# Tuning a nanobody against NusG

The target is NusG, a transcription termination and antitermination protein, here from a Planctomycetota bacterium. The site spans strands, loops and a helical stretch, where aromatic side chains lie among arginines and glutamates.

Target sequence: MPLSWYFLRVQVGREERIRKSLVARVKQSGLDERVAQVIVPTEEVAEVREGKRRIRKRKLYPGYLMMQADLSDEVWFTLRETPGFGDFVGARSAPTPMSDEEVENVLGRMRASKDQPKMSVQFQKGDRVKIKQGPFENMDGVVEEVHPEKGTLEVAVTIFGRSTPVSLGYWEVESI

Starting nanobody sequence: EVQLVESGGGLVQAGGSLRLSCVASGIIISLHVMAWYRQPPGNERDWVATILLSFTDYADSVKGRFTVSRDNAKNTLYLQMNSLEPEDTATYYCWDAYNEIWGQGTLVTVSS

In silico complex, binder last:
């Protein structure tokens, strides 16, 4: 049977740990030829931390893994015993494979992010922040506008009894 | 500017229908896990529905009555709500699990 890609529901926050456990269980059960890959879908993103642009990996689908497999009852039975495994995503009686278009879109996005990481969303309008440095240090404010390409934001701060917009870098604030 | 904006809420009689929209701007949501949550008056936010590509999942209390969908060309998430009950009264929020951002919410009131 040709291999197909499936989404697996797993416990959020434990994706890599469960991925490793699933791979180990496949190997121990002699199912290596039926399960080609188990991955945590991620992309590389840029963010501004402490005034510096940093690249980090971000999970595309928190709480989900992708598995390339010839899925049979034997494979399913073996994997469901893994702690933190939820189930395959799909119809009640049988997992539904991802379409070829869906697979291409996800894998393509993962590859493209390594070449040209996009800025992550670090702040949105309405976020409450504390100013960490500069003339407004220790004041609280509310984000009014965000400029992710420059890593800056406009924060409404009460100064002398009135709300005043202040332009700040991401490194000058922290979320409350 | 990055935001999610919900609309389509309002007052409706029990048994009625509403369609909520969540328009994303400044981000593309087509490949993200997106969700609807609701907050009944005086209570915590409850999960309602999730969409991941073509796959959907629902809270037991809304299965068969609510349908989540998305229009990638319009960068918009929808929640079709049918057979509404007074217990569905809440502020409904759109959530982008990838970016971890919320919309501002839209109020739905279901009267007897």
């Amino acid at each position: 049977m040709p291999l197909s890609w499936y989404f697996l529901r797993v416990q959020v926050g434990r994706e890599e740990r469960i991925r490793k456990s699933l791979v180990a269980r496949v190997k121990q059960s002699g199912l290596d030829e039926r399960v080609a890959q188990v991955i945590v879908p991620t992309e590389e993103v840029a963010e501004v931390r402490e005034g510096k642009r940093r690249i980090r990996k971000r999970k595309l689908y928190p709480g989900y893994l992708m598995m390339q497999a010839d899925l049979s009852d034997e494979v399913w039975f073996t994997l469901r015993e893994t702690p933190g495994f939820g189930d395959f995503v799909g119809a009640r009686s049988a997992p539904t494979p991802m379409s070829d278009e869906e697979v291409e879109n996800v894998l393509g996005r993962m590859r493209a992010s390594k070449d040209q990481p996009k800025m992550s969303v670090q702040f949105q309008k309405g976020d409450r922040v504390k100013i960490k440095q500069g003339p407004f240090e220790n004041m609280d404010g509310v984000v009014e506008e965000v400029h992710p390409e420059k890593g800056t934001l406009e924060v409404a701060v009460t100064i002398f009894g009135r709300s005043t917009p202040v332009s700040l870098g991401y490194w000058e604030v922290e979320s409350i | 500017e990055v935001q999610l904006v919900e609309s389509g809420g309002g007052l409706v009689q029990a048994g009625g229908s509403l369609r909520l929209s969540c328009v994303a701007s400044g981000i593309i949501i087509s490949l993200h896990v997106m969700a609807w949550y609701r907050q009944p008056p005086g209570n915590e936010r409850d999960w309602v529905a999730t969409i991941l590509l073509s796959f959907t999942d629902y809270a037991d209390s809304v299965k068969g009555r609510f349908t989540v969908s998305r229009d990638n060309a319009k960068n918009t998430l929808y929640l079709q709500m049918n057979s509404l009950e007074p217990e569905d009264t809440a502020t409904y929020y759109c959530w982008d699990a990838y970016n971890e951002i919320w919309g501002q919410g839209t109020l739905v009131t279901v009267s007897s």

Residues are numbered sequentially along each chain, without an antibody numbering scheme. All structures and binding effects here are computed rather than measured, so read them as predictions. Each variant is compared with the current lead, initially the starting nanobody.

## Asparagine 99 to histidine

What does changing asparagine 99 to histidine do to binding?

Result: Predicted binding stays about the same, and the mutation is not kept. Either side chain at this CDR3 position rests against the target's Val121, so the ring appears to add little.

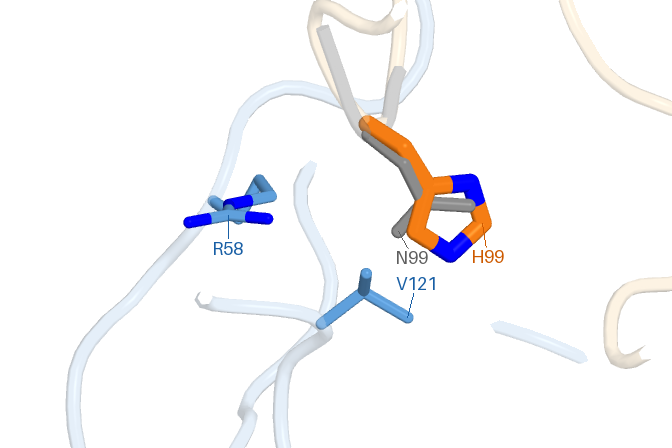
Asparagine 99 (gray) to histidine (orange), with target residues Arg58 and Val121 in blue. Only one of the repeated predictions is pictured each time, with dashes for its possible hydrogen bonds; the description keeps to bonds found in a majority of the models.

## Leucine 31 to glutamate

Does leucine 31 to glutamate compromise binding?

Result: No, it greatly strengthens predicted binding, and this variant becomes the current lead. In CDR1, Leu31 contacts the target's Asn105 and Arg109 and makes a backbone hydrogen bond to Tyr61, whereas Glu31 only grazes Arg109. The binder's His32 loses its hydrogen bond to Arg109, while its Asp57 gains contact with target Arg9 and a hydrogen bond to Tyr64. A negative charge near arginine may help, as may the new Asp57 contacts, but neither clearly explains so large a gain.

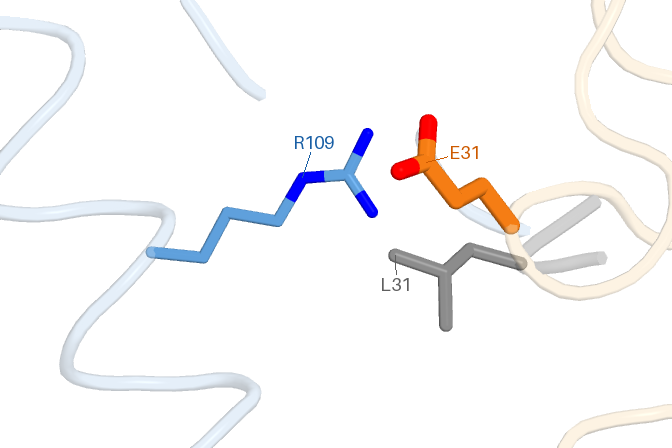
Leucine 31 to glutamate beside target Arg109, with the old binder laid onto the new pose.

## Tyrosine 98 to phenylalanine

What is the effect of tyrosine 98 to phenylalanine?

Result: Negative, by prediction, so tyrosine stays. In CDR3, Tyr98 hydrogen-bonds to the target's Glu43 and lies against Arg58, Lys59 and Leu60. Phenylalanine touches Glu43, Val45, Arg58 and Leu60 and makes a backbone hydrogen bond to Arg58, but has no hydroxyl to offer Glu43. That loss seems to outweigh the new contacts.

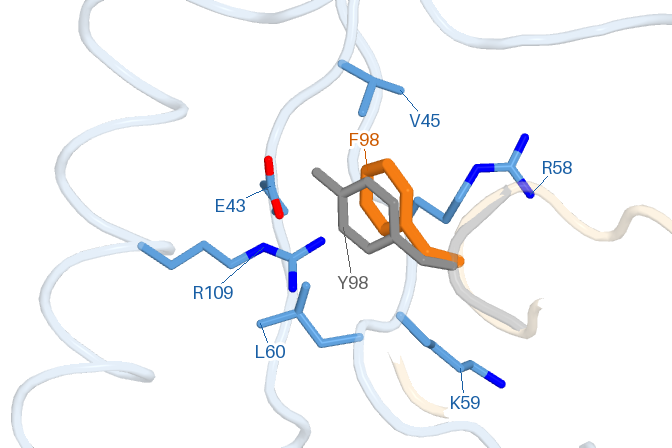
Tyrosine 98 to phenylalanine near target Glu43, Arg58 and Leu60, with the old binder laid onto the new pose.

## Threonine 50 to phenylalanine

Should I prioritize threonine 50 to phenylalanine?

Result: No, deprioritize it; predicted binding falls. Both residues at this CDR2 position meet the target's Tyr64, but in the variant the binder's Asp57 loses its packing against target Arg9 and its hydrogen bond to Tyr64. The larger ring may be disturbing its neighbor.

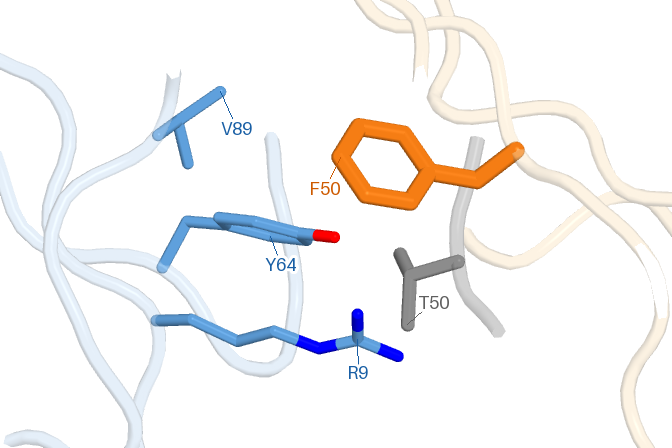
Threonine 50 to phenylalanine, with target Arg9, Tyr64 and Val89.

## Leucine 53 to isoleucine

Does the leucine 53 to isoleucine variant enhance binding?

Result: No, it sharply reduces predicted binding and is dropped. Leu53 in CDR2 sits against the target's Phe7, while the variant cannot be placed reliably on the target. Isoleucine is similarly hydrophobic but branches closer to the backbone, which suggests that shape matters here.

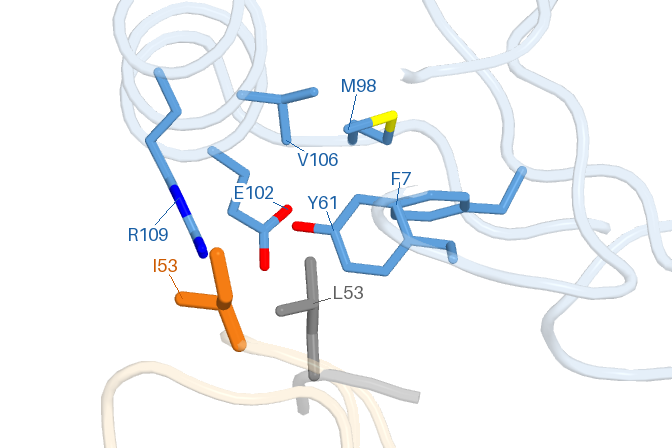
Leucine 53 to isoleucine, with target residues including Phe7, Tyr61 and Glu102.

## Leucine 52 to tyrosine

What happens to binding on changing leucine 52 to tyrosine?

Result: Modeled binding is severely impaired, so leucine stays. Leu52 in CDR2 nestles among the target's Phe7, Tyr61 and Tyr64. The variant has no dependable pose, so its contacts are unknown; this aromatic cluster may reject either the bulk or the hydroxyl.

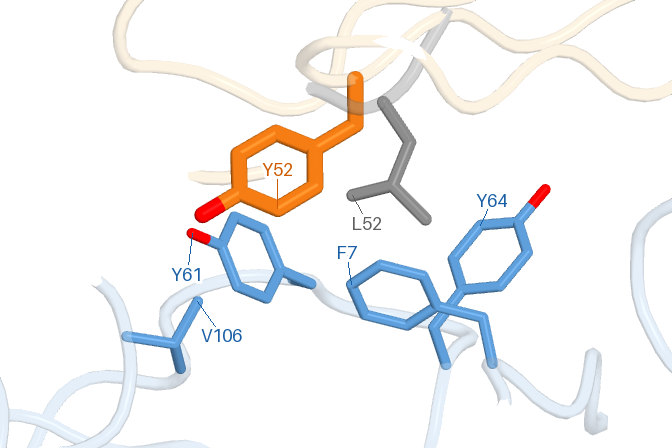
Leucine 52 to tyrosine among target Phe7, Tyr61 and Tyr64, with the variant laid onto the earlier pose.

## Glycine 26 to glutamine

Is binding compromised by glycine 26 to glutamine?

Result: No, predicted binding is essentially intact, and the current lead is unchanged. Gly26 in CDR1 has no consistent target contact, and glutamine only brushes the target's Gln124. The position is probably too peripheral to matter much.

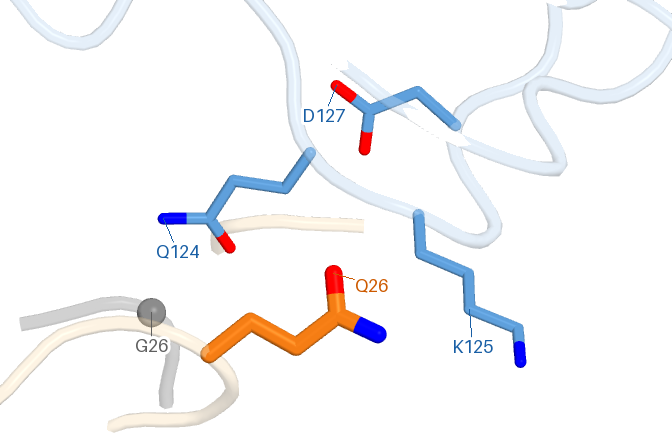
Glycine 26 to glutamine near target Gln124, Lys125 and Asp127, with the old binder laid onto the new pose.

## Valine 33 to glycine

What is the effect of valine 33 to glycine?

Result: Positive, as modeled, and Gly33 joins Glu31 in the current lead. Val33 in CDR1 presses on the target's Tyr61, which glycine scarcely reaches. The binder's Lys63 also no longer sits near the like-charged target Arg92. Relief of crowding or repulsion could contribute, though the contacts leave the cause uncertain.

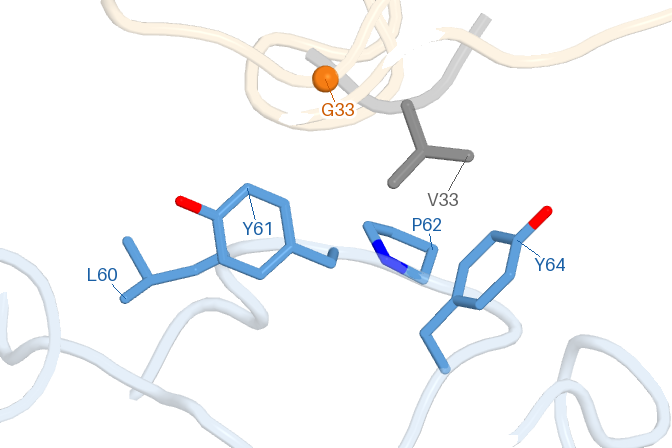
Valine 33 to glycine, with target Leu60, Tyr61, Pro62 and Tyr64.

## Leucine 52 to histidine

Does leucine 52 to histidine deserve priority among binders to make?

Result: No, set it aside; predicted binding falls steeply. Leucine's fit against target Phe7, Tyr61 and Tyr64 gives way to an uncertain pose. Histidine is smaller than tyrosine but also carries polar atoms, pointing to polarity as a likely problem.

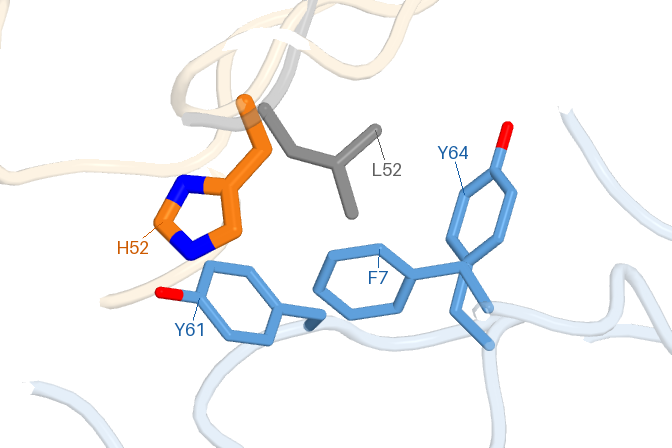
Leucine 52 to histidine among target Phe7, Tyr61 and Tyr64, with the variant laid onto the earlier pose.

## Leucine 52 to proline

Does leucine 52 to proline enhance binding?

Result: No, computed binding is far weaker, and leucine is retained. No trustworthy pose emerges. Proline probably cannot reach across the three target rings that leucine touches, and its constrained backbone may distort CDR2.

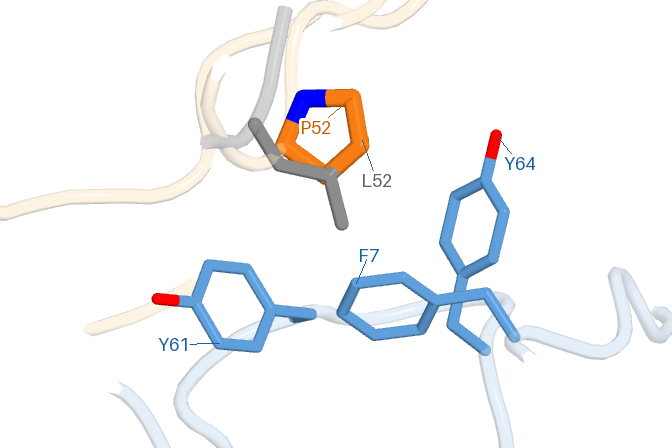
Leucine 52 to proline, with target Phe7, Tyr61 and Tyr64.

## Glycine 33 to tyrosine

What does glycine 33 to tyrosine do to binding?

Result: It greatly impairs predicted binding and is not kept. Where glycine skims the target's Tyr61, tyrosine contacts Tyr61, Pro62 and Tyr64 and hydrogen-bonds to the Pro62 backbone. However, the binder's Tyr98 loses its bond to target Glu43 while gaining contact with Arg109, and the binder's Val2 and Ala97 leave target Val121 and Pro62, respectively. The ring seems to gain local contacts at the expense of the wider interface.

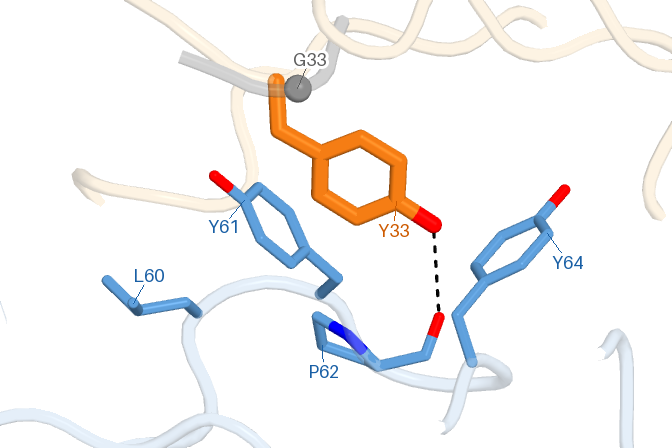
Glycine 33 to tyrosine, with target Leu60, Tyr61, Pro62 and Tyr64.

## Glycine 33 to tryptophan

Does glycine 33 to tryptophan compromise binding?

Result: Yes, predicted binding is badly compromised, so glycine stays. Tryptophan also reaches target Tyr61, Pro62 and Tyr64. Meanwhile, the binder's Glu31 loses a backbone hydrogen bond to target Arg109, and its Trp47 and Thr50 lose contact with target Arg9 and Tyr64, respectively. Again, bulk here appears to unseat other residues.

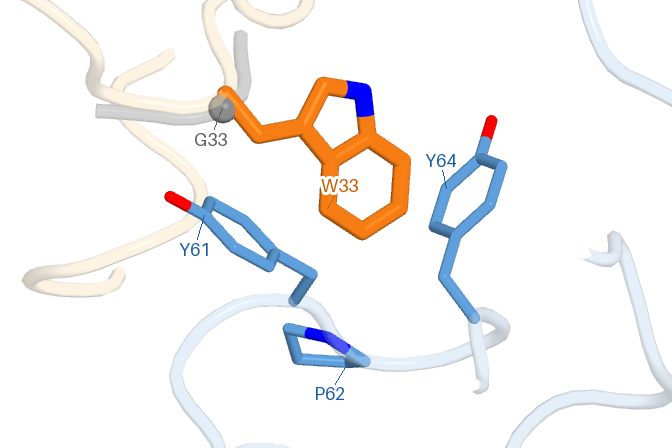
Glycine 33 to tryptophan, with target Tyr61, Pro62 and Tyr64.

## Glycine 33 to proline

Which word describes the effect of glycine 33 to proline?

Result: Neutral; predicted binding is about the same, and the current lead keeps glycine. Proline restores fuller contact with the target's Tyr61 without evident benefit. Its compact ring presumably fits where large aromatic ones do not.

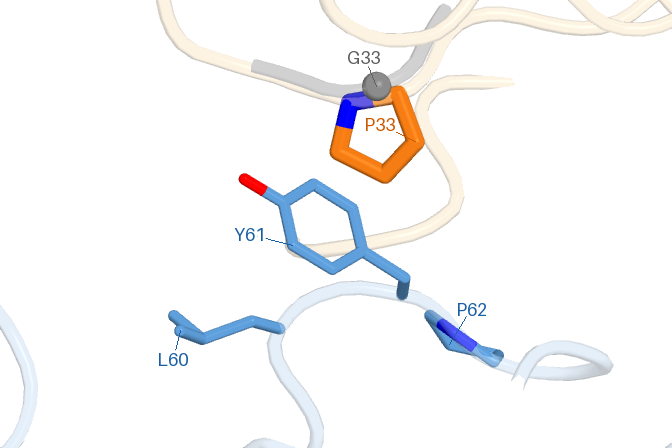
Glycine 33 to proline, with target Leu60, Tyr61 and Pro62.

## Leucine 52 to phenylalanine

Should I prioritize leucine 52 to phenylalanine?

Result: There is no particular reason to; expected binding hardly changes, and leucine stays. Phenylalanine keeps the contacts with target Phe7, Tyr61 and Tyr64, although the binder's Leu53 loses touch with target Glu102. Since this ring is tolerated, tyrosine's hydroxyl is a likelier cause of its poor showing than its ring.

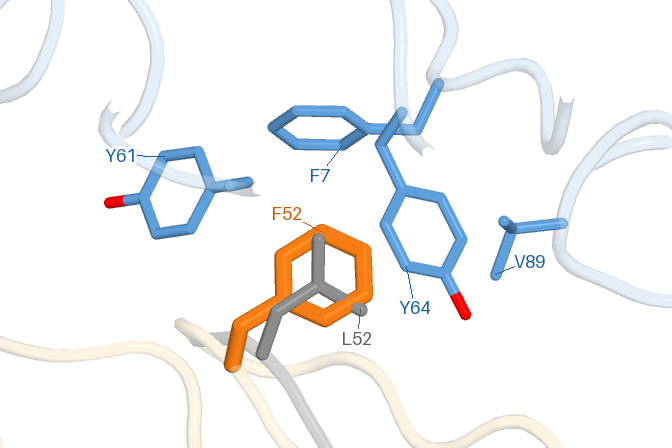
Leucine 52 to phenylalanine, with target Phe7, Tyr61, Tyr64 and Val89.

## Alanine 97 to glycine

Does the alanine 97 to glycine variant enhance binding?

Result: Yes, it enhances predicted binding and becomes the current lead. Ala97 in CDR3 lies against the target's Pro62. Glycine nearly gives up that contact, and the binder's Trp95 now settles against Pro62. Removing the methyl group may let the larger hydrophobic surface approach.

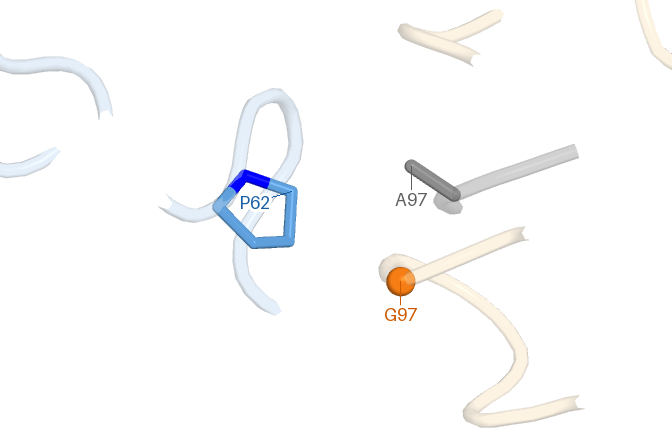
Alanine 97 to glycine, with target Pro62.

## Aspartate 57 to proline

How does aspartate 57 to proline affect binding?

Result: It severely impairs predicted binding and is discarded. Asp57 in CDR2 forms a salt bridge with the target's Arg9 and both touches and hydrogen-bonds to Tyr64. Proline offers only a contact with target Val89, probably a poor exchange for those polar interactions.

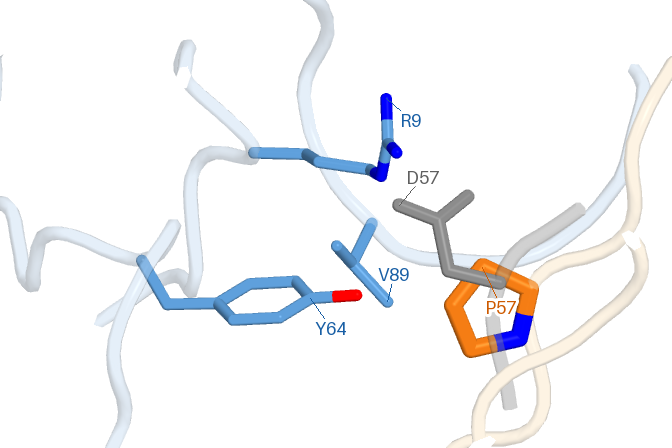
Aspartate 57 to proline, with target Arg9, Tyr64 and Val89.

## The final design and what the target wants

The best design carries leucine 31 to glutamate, valine 33 to glycine and alanine 97 to glycine. It is predicted to bind far better than the start, with a confidently modeled interface.

Final sequence: EVQLVESGGGLVQAGGSLRLSCVASGIIISEHGMAWYRQPPGNERDWVATILLSFTDYADSVKGRFTVSRDNAKNTLYLQMNSLEPEDTATYYCWDGYNEIWGQGTLVTVSS

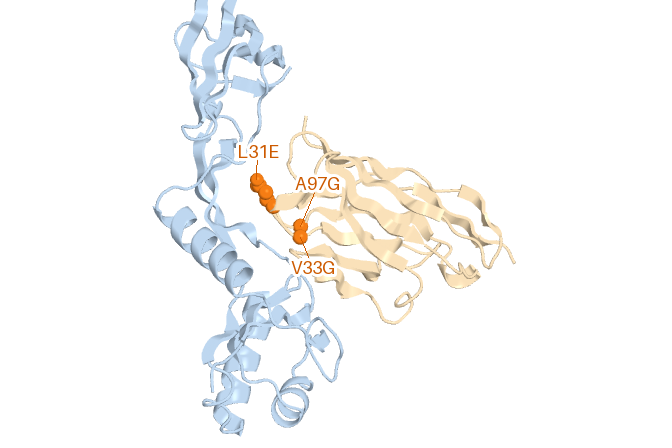
The final complex, with the target pale blue, the binder pale orange and the side chains that differ from the start as orange spheres.

The predictions favor a hydrophobic center in CDR2, with the binder's Leu52, Leu53 and Phe55 gathered around target Phe7. Position 52 accepts leucine or phenylalanine, while position 53 prefers leucine to isoleucine.

Around this center, they favor matched polar groups: binder Asp57 for target Arg9 and Tyr64, the hydroxyl of binder Tyr98 for target Glu43, and glutamate over leucine at position 31, near target Arg109. The final model also pairs the binder's Ser54, Asn99 and Glu100 with the target's Glu102, Arg58 and Arg56, respectively, though no variant establishes the value of those bonds.

Facing the target's Tyr61 and Pro62 loop, compact residues are favored: glycine or proline at binder position 33, and glycine at 97. The predictions argue against large aromatic rings at 33, phenylalanine at 50, polar rings at 52, and proline at 52 or 57. On this surface, added contacts are a poor bargain when they displace existing polar pairings.